Client: What is the target, and where does the antibody sit on it?

Consultant: It is a multiubiquitin domain-containing protein from Actinomycetes, possibly just one domain of it. The site covers a helix and neighbouring strands and loops.

Client: The target sequence is: MTATRTEPLAGSERQKEKDFVIVVNGVQHDLESAILHYEELVAIAFPVPPAPDTRYTVTYRKAKDPNHEGSLAPGQWVEVKKKGTIINVKTTNRS

The starting antibody Fv is: VH: QVQLQETGGGLVQPGASMKLSCKASGFTIGEYDIYWVRQRPGQGLEWVAWITDGEGLTDYNDKVKGRATITRDTSSNTAYLQMSSLTSEDTAVYYCARYQLYLDYWGQGTTVTVSS VL: DIVLTQTPLTLPVSPGQRATISCRASQSLSRNTLTFLQWYQQKPGQPPKLLVYWNNNLASGVPARFSGSGSGTDFTLTIHPVEPEDFATYFCQQSLFGRFTFGGGTKLEIK

Predicted structure:
């Protein structure tokens, strides 16, 4: 059993350089870091939450090898390519 | 009315084991990450363990790794923290908390006292 | 582990005044558009209560006299004006990468 997702040993974060281009729910976003948290992707897709206690499903495609595609749970992250990574964020609430 | 309620605390002998329960109501426990966080007397808060939604991946603070196990049972809507080889440094109030974007709901805590 | 250092340890203030509590992280908590820092209030015998998430967002039901600010490694919780019910201990907490750590706490005391 994999116990945790460890912090990536990426280089230092570069301020104000937006080298990474992703698509979230069909909309392009320019980002400074290749490492994208579940929480960030939810906030990008739904900057105004649609309802209290909304649950979100996050899936990705064309991410950086070897984990090209999959889903994220809360607290997890995905590493994206400089361009071409596709993210979908759906709500799963029942109201 | 999301609620979390911890039980299972009490006085234990050094070297013994304990099993704490975190009963959830108002939400399905397997749909959120569950964290155990403890607070030693007169001190701050310390993360102990977490279990993720879905697959149930786990991680542990290095201070408890090897002697702690976090689990959950979706049929009873309850998460558990088991610890063995208890020492006085494990004396604390143990909280469980729910996480999706941040820790939004906490239980009231259960106190574990390991006699010295 | 990411170390969070809070100052001051004890902050005496009178009701009606401004309280300013500082939290410094051993590494940046900001990523792209979010800052992974929370503030909690804890009264004796009670669990922590979330006040602020992602640096500057008030949790539901938290009065507007609470505010969070800062970026990178330096963060501030401000209470203005301080009300009698605000005398409590305040903790910052980081949620970057799942291994959460907490500041040591700042006790807000009546002056």
């Amino acid at each position: 059993m994999t116990a945790t997702r460890t912090e990536p040993l990426a280089g230092s974060e570069r301020q104000k350089e937006k080298d990474f281009v992703i698509v979230v729910n069909g909309v392009q976003h320019d980002l400074e870091s290749a490492i994208l948290h579940y929480e960030e992707l939810v906030a990008i897709a739904f900057p105004v939450p649609p309802a209290p206690d909304t649950r979100y499903t996050v899936t990705y495609r064309k991410a950086k090898d070897p984990n090209h595609e999959g889903s994220l749970a809360p607290g997890q992250w995905v590493e994206v390519k400089k361009k071409g990574t596709i993210i979908n964020v759906k709500t799963t609430n029942r109201s | 009315q999301v609620q979390l309620q911890e039980t299972g605390g009490g006085l234990v002998q050094p070297g013994a084991s304990m099993k704490l329960s975190c009963k959830a109501s108002g939400f399905t426990i397997g749909e959120y990450d569950i964290y155990w966080v403890r607070q030693r007397p007169g001190q701050g808060l310390e993360w102990v363990a977490w279990i993720t939604d879905g697959e149930g991946l786990t991680d542990y603070n290095d201070k408890v790794k090897g002697r702690a196990t976090i689990t959950r049972d979706t049929s009873s809507n309850t998460a558990y923290l088991q610890m063995s080889s208890l020492t006085s440094e494990d004396t604390a109030v143990y909280y469980c908390a729910r996480y999706q974007l941040y820790l939004d709901y906490w239980g009231q805590g259960t106190t574990v006292t390991v006699s010295s | 582990d990411i170390v969070l250092t809070q100052t001051p340890l004890t902050l005496p203030v009178s009701p009606g005044q401004r309280a300013t509590i500082s939290c410094r992280a051993s590494q940046s908590l900001s990523r792209n558009t979010l800052t992974f820092l929370q503030w909690y209030q804890q009264k004796p015998g009670q669990p922590p209560k979330l006040l602020v998430y992602w640096n500057n967002n008030l949790a539901s039901g938290v009065p507007a006299r609470f505010s969070g600010s800062g970026s990178g490694t330096d963060f501030t919780l401000t209470i203005h004006p301080v009300e009698p019910e605000d005398f409590a201990t305040y903790f910052c907490q980081q949620s970057l990468f799942g291994r959460f750590t907490f500041g040591g706490g700042t006790k807000l005391e009546i002056k």

Consultant: All the structures and binding effects here are computed, and none is an experimental measurement. Numbering runs sequentially along each chain. H: and L: mark the antibody's heavy and light chains, and unprefixed residues are the target's. Each round is compared with the parent, the best design so far.

Client: What happens with leucine in place of both L:Arg31 and L:Trp54?

Consultant: Predicted affinity falls sharply. In the parent, L:Arg31 in CDR-L1 forms a salt bridge with Glu13, and L:Trp54 in CDR-L2 lies against Glu39 and Ala43. Leucine offers neither the charge nor the broad ring, but the variant cannot be placed reliably and the two effects cannot be separated.

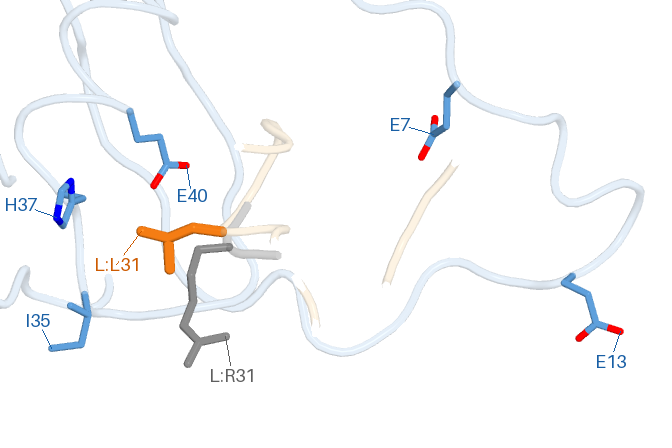
Leucine in place of L:Arg31 near Glu7, Glu13 and His37, with the old side chain gray, the new one orange and target residues blue. In every panel, a dashed line is a polar contact in that particular model; a bond that most other predictions lack is treated as absent in the text.

Client: And asparagine in place of H:Gln100, with isoleucine in place of L:Leu34?

Consultant: The pair is predicted to weaken binding. H:Gln100 in CDR-H3 hydrogen-bonds to Tyr38 and the backbone of Thr54 and Tyr56, while L:Leu34 rests on Glu39, Glu40 and Ala43. The shorter asparagine may not reach those partners, though isoleucine could also contribute. The variant's position is uncertain.

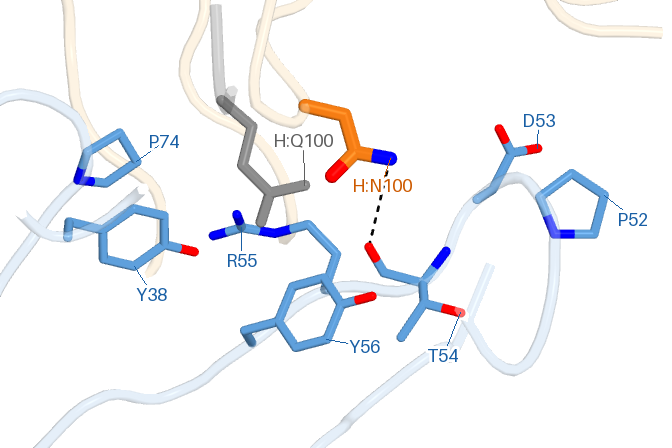
Asparagine in place of H:Gln100, with Tyr38, Thr54, Arg55 and Tyr56.

Client: What about serine in place of H:Asp59 and tyrosine in place of L:Phe36?

Consultant: Predicted affinity drops steeply, and no dependable binding geometry emerges. H:Asp59 in CDR-H2 has no stable target contact in this parent, whereas L:Phe36 sits against His37, Glu39 and Glu40. An added hydroxyl might crowd that spot, but neither change is tested alone.

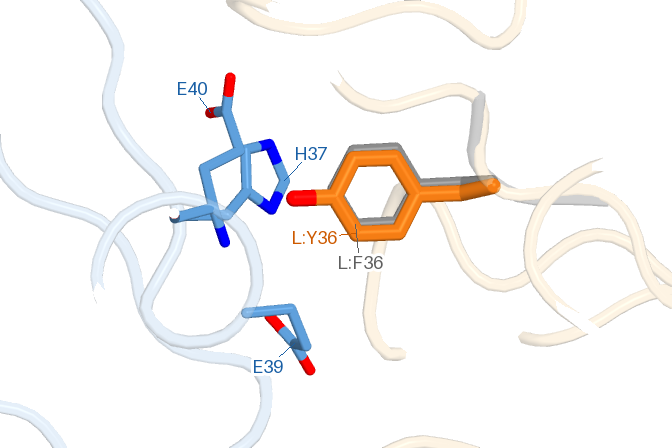
Tyrosine in place of L:Phe36 near His37, Glu39 and Glu40, with the variant overlaid on the earlier design's pose.

Client: Aspartate in place of H:Glu31?

Consultant: Predicted affinity is essentially unchanged, so the parent stays. Either residue at this CDR-H1 position leans on Arg55 and hydrogen-bonds to it through the antibody's backbone, a bond that should depend little on side-chain length.

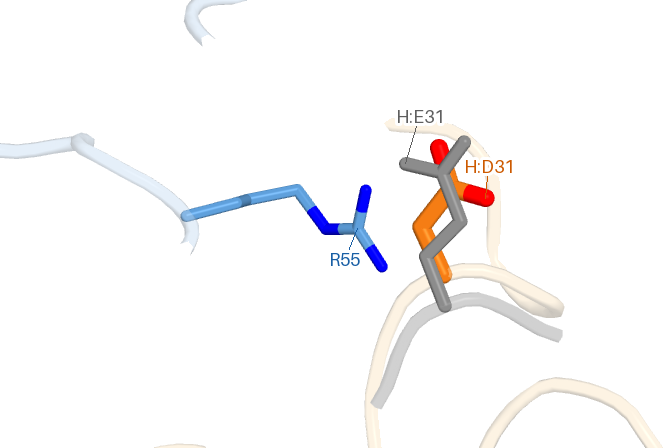
Aspartate in place of H:Glu31, beside Arg55.

Client: How does asparagine in place of L:Thr33 fare?

Consultant: It is predicted to weaken binding greatly. The threonine only grazes Glu40 and Ile44, and the variant has no trustworthy placement, so the contacts do not explain the loss. Perhaps CDR-L1 needs a side chain that branches next to the backbone, as threonine does.

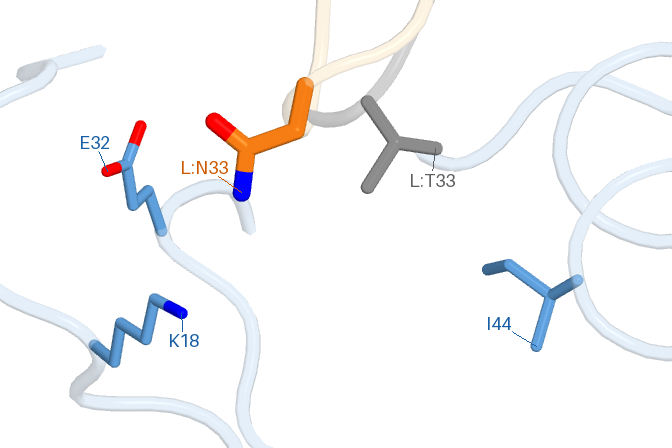
Asparagine in place of L:Thr33, with Lys18, Glu32 and Ile44.

Client: Suppose we have threonine in place of L:Asn32 and glycine in place of L:Phe97?

Consultant: Predicted affinity rises sharply, and this becomes the parent. L:Asn32 touches Leu31 and hydrogen-bonds to Glu40 and the backbone of Glu32 and Ser33. Threonine nestles against Leu31, Ser33 and Leu36, bonds to the Ile35 backbone, and uses its own backbone to bond to Glu40. In CDR-L3, glycine gives up the phenylalanine's contacts with Glu7, Pro8, His37 and Trp77.

Meanwhile, L:Thr33 gains hydrogen bonds to Glu40, and L:Arg31 now pairs with Glu7. CDR-L1 seems to settle better against the helix, though neither change can be credited alone.

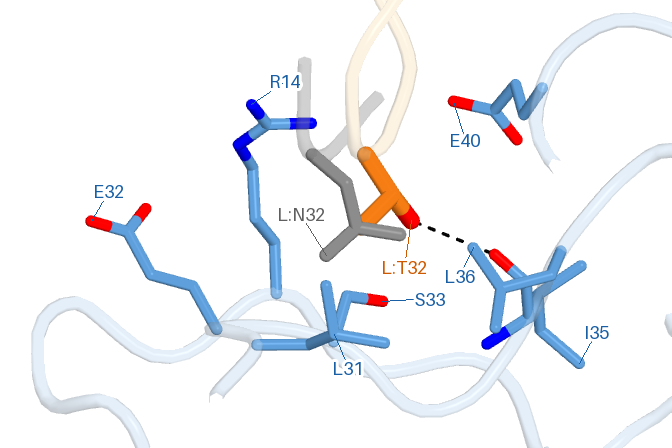
Threonine in place of L:Asn32, among Leu31, Ser33, Ile35, Leu36 and Glu40.

Client: On that parent, what does tyrosine in place of L:Arg31 do?

Consultant: It brings a large fall in predicted affinity. Tyrosine cannot reproduce the salt bridge to Glu7, and the variant finds no reliable position. Together with the earlier leucine variant, this suggests that positive charge matters beside this acidic stretch.

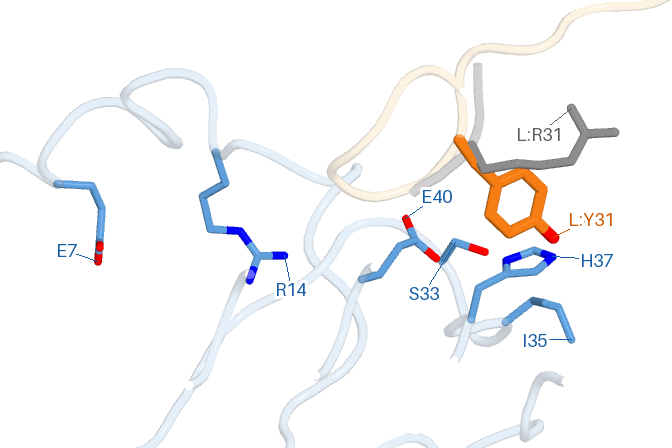
Tyrosine in place of L:Arg31, with Glu7, His37 and Glu40.

Client: And glycine in place of H:Gln100?

Consultant: Binding is predicted to weaken severely. Glycine merely brushes Tyr38 and Pro74, losing the glutamine's hydrogen bonds and its contact with Arg55. A new bond from H:Tyr32 to the Asp53 backbone does not compensate. Both shorter replacements are consistent with a need for glutamine's reach and its amide, which can donate and accept hydrogen bonds.

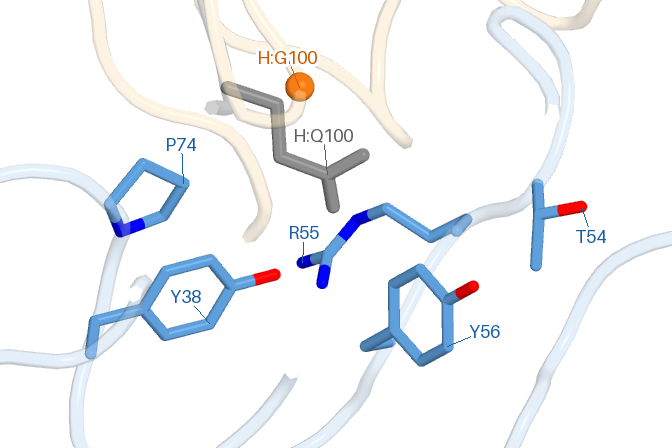
Glycine in place of H:Gln100, with Tyr38, Thr54, Arg55, Tyr56 and Pro74.

Client: What about asparagine in place of L:Trp54?

Consultant: Predicted affinity falls a long way. The ring covers Glu39 and Ala43, while asparagine keeps no lasting target contact. H:Gln100 also shifts toward Tyr56, losing its close fit against Tyr38 and its bond to Thr54. The tryptophan's bulk may therefore steady the interface beyond its own patch.

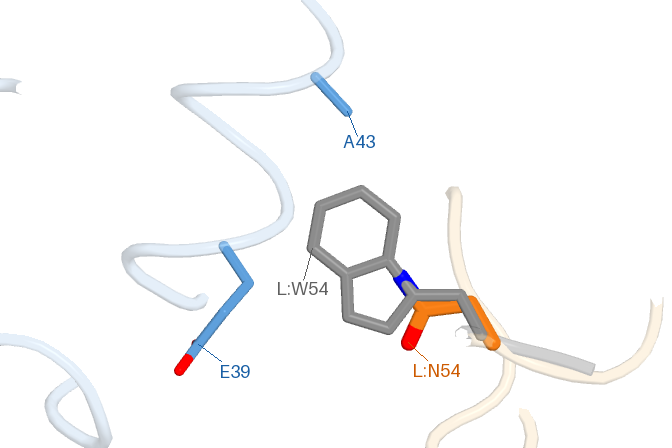
Asparagine in place of L:Trp54, near Glu39 and Ala43.

Client: Valine in place of L:Thr33?

Consultant: That is predicted to strengthen binding, and it is carried forward. Valine gives up the side-chain hydrogen bond to Glu40, keeps the backbone one, and fits against Glu40 and Ile44. It retains the branched shape that asparagine lacks, and a methyl probably suits the nonpolar Ile44 better than a hydroxyl does.

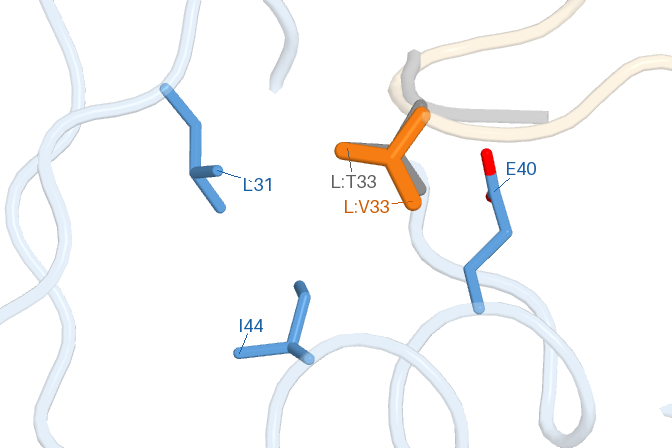
Valine in place of L:Thr33, with Leu31, Glu40 and Ile44.

Client: What happens with proline in place of H:Leu101?

Consultant: Predicted affinity drops heavily. The leucine tucks in among Tyr38, Glu39, Val42 and Tyr56. Proline has less reach and constrains the CDR-H3 backbone right beside H:Gln100. Either could matter, but the variant's placement is too uncertain to tell.

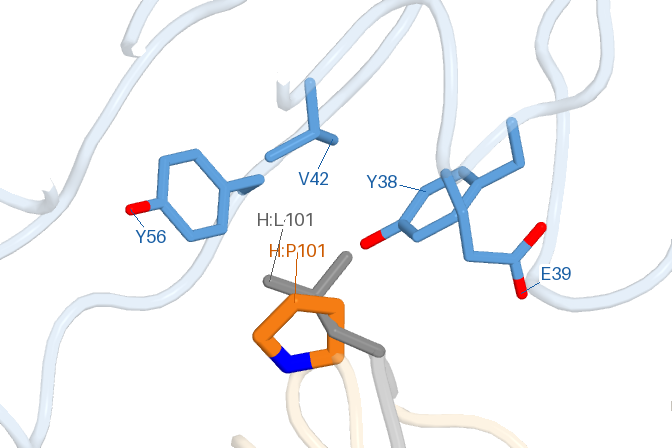
Proline in place of H:Leu101, with Tyr38, Glu39, Val42 and Tyr56.

Client: And serine in place of L:Leu96?

Consultant: Predicted affinity holds about level, and the parent stays. This CDR-L3 leucine only skims His37. Serine lightly touches His37 and Glu7, and L:Arg31 gains contact with His37. Little seems to depend on a nonpolar side chain here.

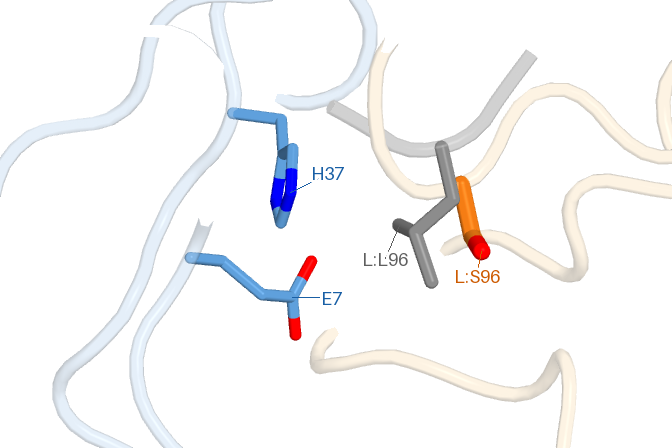
Serine in place of L:Leu96, near Glu7 and His37.

Client: How about asparagine in place of H:Asp33?

Consultant: Predicted affinity rises, giving a new parent. The CDR-H1 aspartate hardly reaches Pro74, whereas asparagine rests against it and hydrogen-bonds to its backbone. Proline's backbone offers only a carbonyl, so the likely advantage is that an amide can donate the bond and a carboxylate cannot.

CDR-H2 also engages further: H:Trp50 bonds to Thr4 and touches Gly75, and H:Thr52 meets Ala73. The gain comes despite L:Thr32 letting go of Ser33 and Ile35.

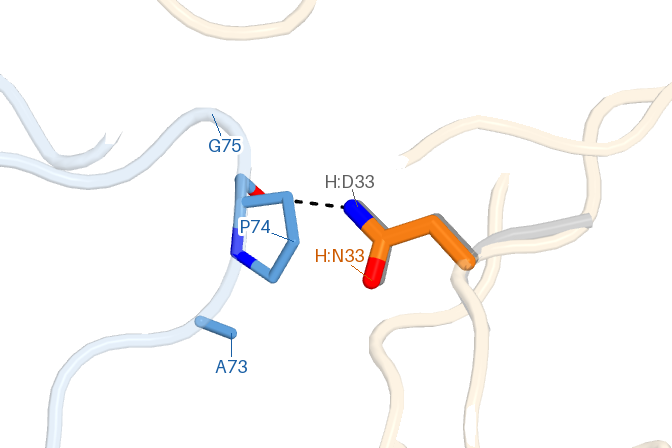
Asparagine in place of H:Asp33, with Ala73, Pro74 and Gly75.

Client: What of alanine in place of H:Asp53, together with valine in place of L:Leu34?

Consultant: Predicted binding is much the same, so neither is kept. In CDR-H2, aspartate and alanine alike only graze Ala73 and Pro74. Valine still touches Glu40, but loses the backbone bond to it and the contacts with Glu39 and Ala43. H:Glu31 trades its backbone bond to Arg55 for a salt bridge, and H:Thr58 gains a backbone bond with Ala3. These shifts may offset one another.

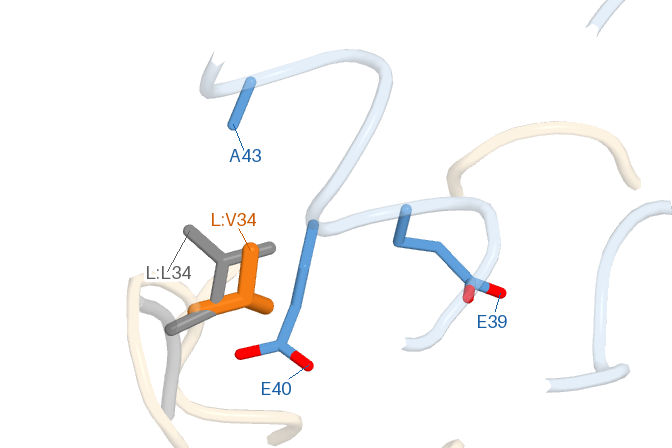
Valine in place of L:Leu34, with Glu39, Glu40 and Ala43.

Client: Lysine in place of H:Tyr99?

Consultant: It is predicted to weaken binding substantially. This CDR-H3 tyrosine hydrogen-bonds to Glu39 and lies against Pro74. Lysine makes a salt bridge with Glu39 but leaves Pro74, and the CDR-H2 contacts with Thr4, Ala73 and Gly75 disappear. Although H:Glu31 gains a salt bridge and L:Thr32 recovers its lost contacts, charge apparently cannot replace the ring's support of the Pro74 loop.

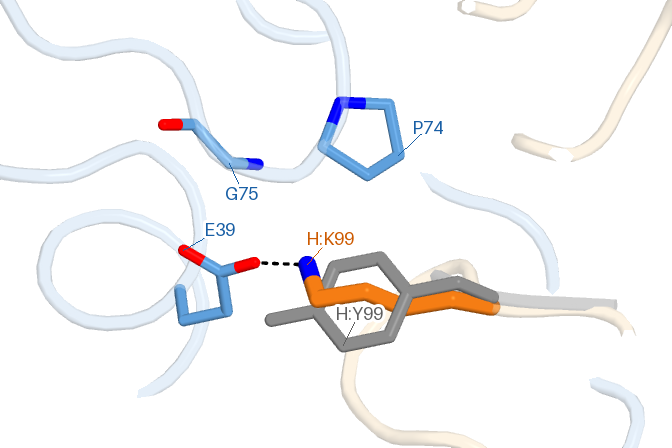
Lysine in place of H:Tyr99, with Glu39, Pro74 and Gly75.

Client: And valine in place of L:Leu34 by itself?

Consultant: Predicted affinity hardly moves, and leucine stays. Valine again loses Glu39 and Ala43, this time keeping both its contact and its backbone bond with Glu40. Elsewhere, the H:Gly26 backbone bonds to Arg94. Leucine's extra reach appears dispensable.

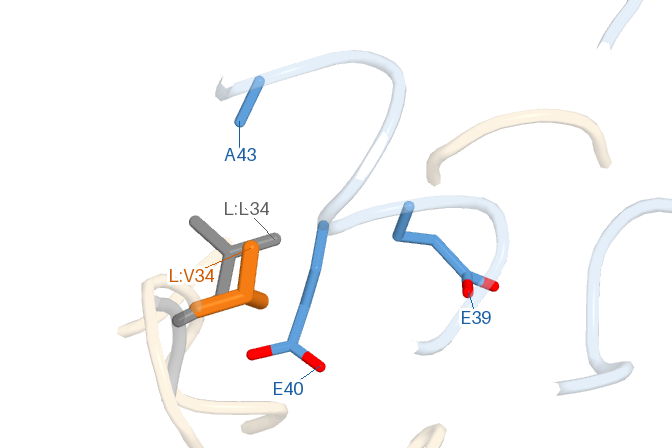
Valine as the sole change, in place of L:Leu34, near Glu39, Glu40 and Ala43.

Client: What does aspartate in place of H:Glu31 do on this parent?

Consultant: Once more, predicted affinity is about unchanged, and the parent stands. The Arg55 contacts persist, aspartate adds a salt bridge with Arg94, and H:Thr58 bonds to the Ala3 backbone. The new charge pair brings no evident benefit, perhaps because water competes for both partners.

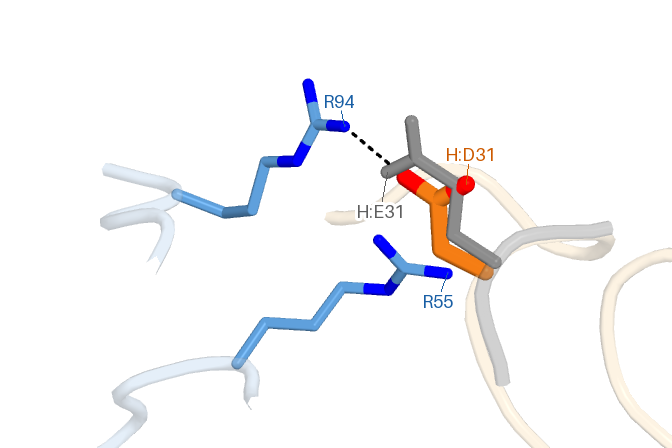
Aspartate in place of H:Glu31, with Arg55 and Arg94.

Client: And histidine in place of H:Tyr32, with tryptophan in place of H:Asp53?

Consultant: The pair leaves predicted binding roughly where it is and is not kept. The tyrosine brushes Asp53 and Arg55, and histidine only Arg55. Tryptophan extends the aspartate's slight contact to cover Tyr38, Arg55, Ala73 and Pro74, while L:Thr32 regains its bond to Ile35. The contacts do not explain why the added surface yields no gain.

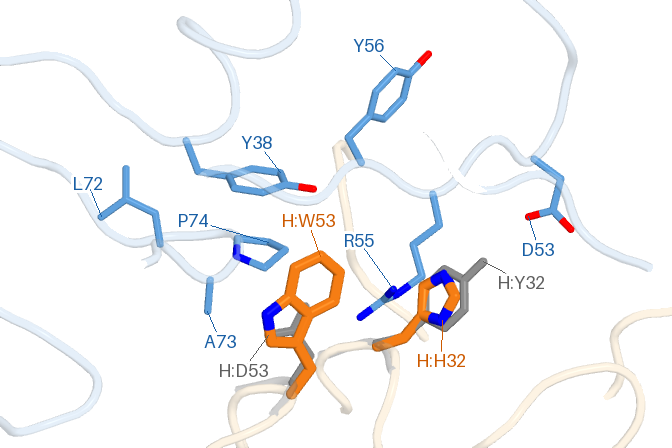
Tryptophan in place of H:Asp53 and histidine in place of H:Tyr32, with Tyr38, Asp53, Arg55, Ala73 and Pro74.

Client: Which design comes out best overall?

Consultant: The one carrying threonine in place of L:Asn32, valine in place of L:Thr33, glycine in place of L:Phe97 and asparagine in place of H:Asp33. Its predicted affinity is far above the starting design's, and its interface is modelled with confidence.

Its sequence is: VH: QVQLQETGGGLVQPGASMKLSCKASGFTIGEYNIYWVRQRPGQGLEWVAWITDGEGLTDYNDKVKGRATITRDTSSNTAYLQMSSLTSEDTAVYYCARYQLYLDYWGQGTTVTVSS VL: DIVLTQTPLTLPVSPGQRATISCRASQSLSRTVLTFLQWYQQKPGQPPKLLVYWNNNLASGVPARFSGSGSGTDFTLTIHPVEPEDFATYFCQQSLGGRFTFGGGTKLEIK

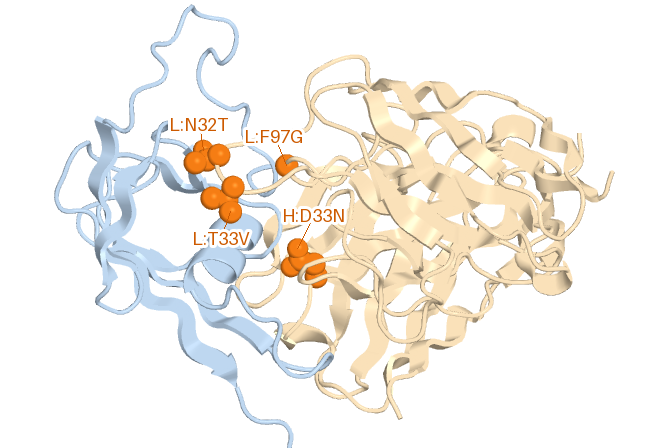
The whole final complex, with the target pale blue, the antibody pale orange and side chains that differ from the start as orange spheres.

Client: So what does this target want from a binder?

Consultant: In the heavy chain, the predictions favor a long amide at H:Gln100 to reach Tyr38 and the nearby backbone, and a nonpolar side chain at H:Leu101 beside Val42. Around Pro74, they favor the aromatic ring of H:Tyr99 and a neutral hydrogen-bond donor at H:Asn33.

In the light chain, they favor positive charge at L:Arg31, a broad ring at L:Trp54, and a CDR-L1 backbone that bonds to Glu40, with the small, branched L:Val33 against Ile44. L:Thr32 and L:Gly97 are supported only as a pair. H:Glu31 tolerates aspartate, L:Leu34 valine and L:Leu96 serine.

The predictions argue against shortening H:Gln100 or L:Trp54, removing the charge of L:Arg31, or putting proline in place of H:Leu101, lysine in place of H:Tyr99 or asparagine at light-chain position 33. Extra salt bridges or added bulk do not by themselves raise predicted affinity; the favored designs match shape and hydrogen bonding along the helix and the Pro74 loop.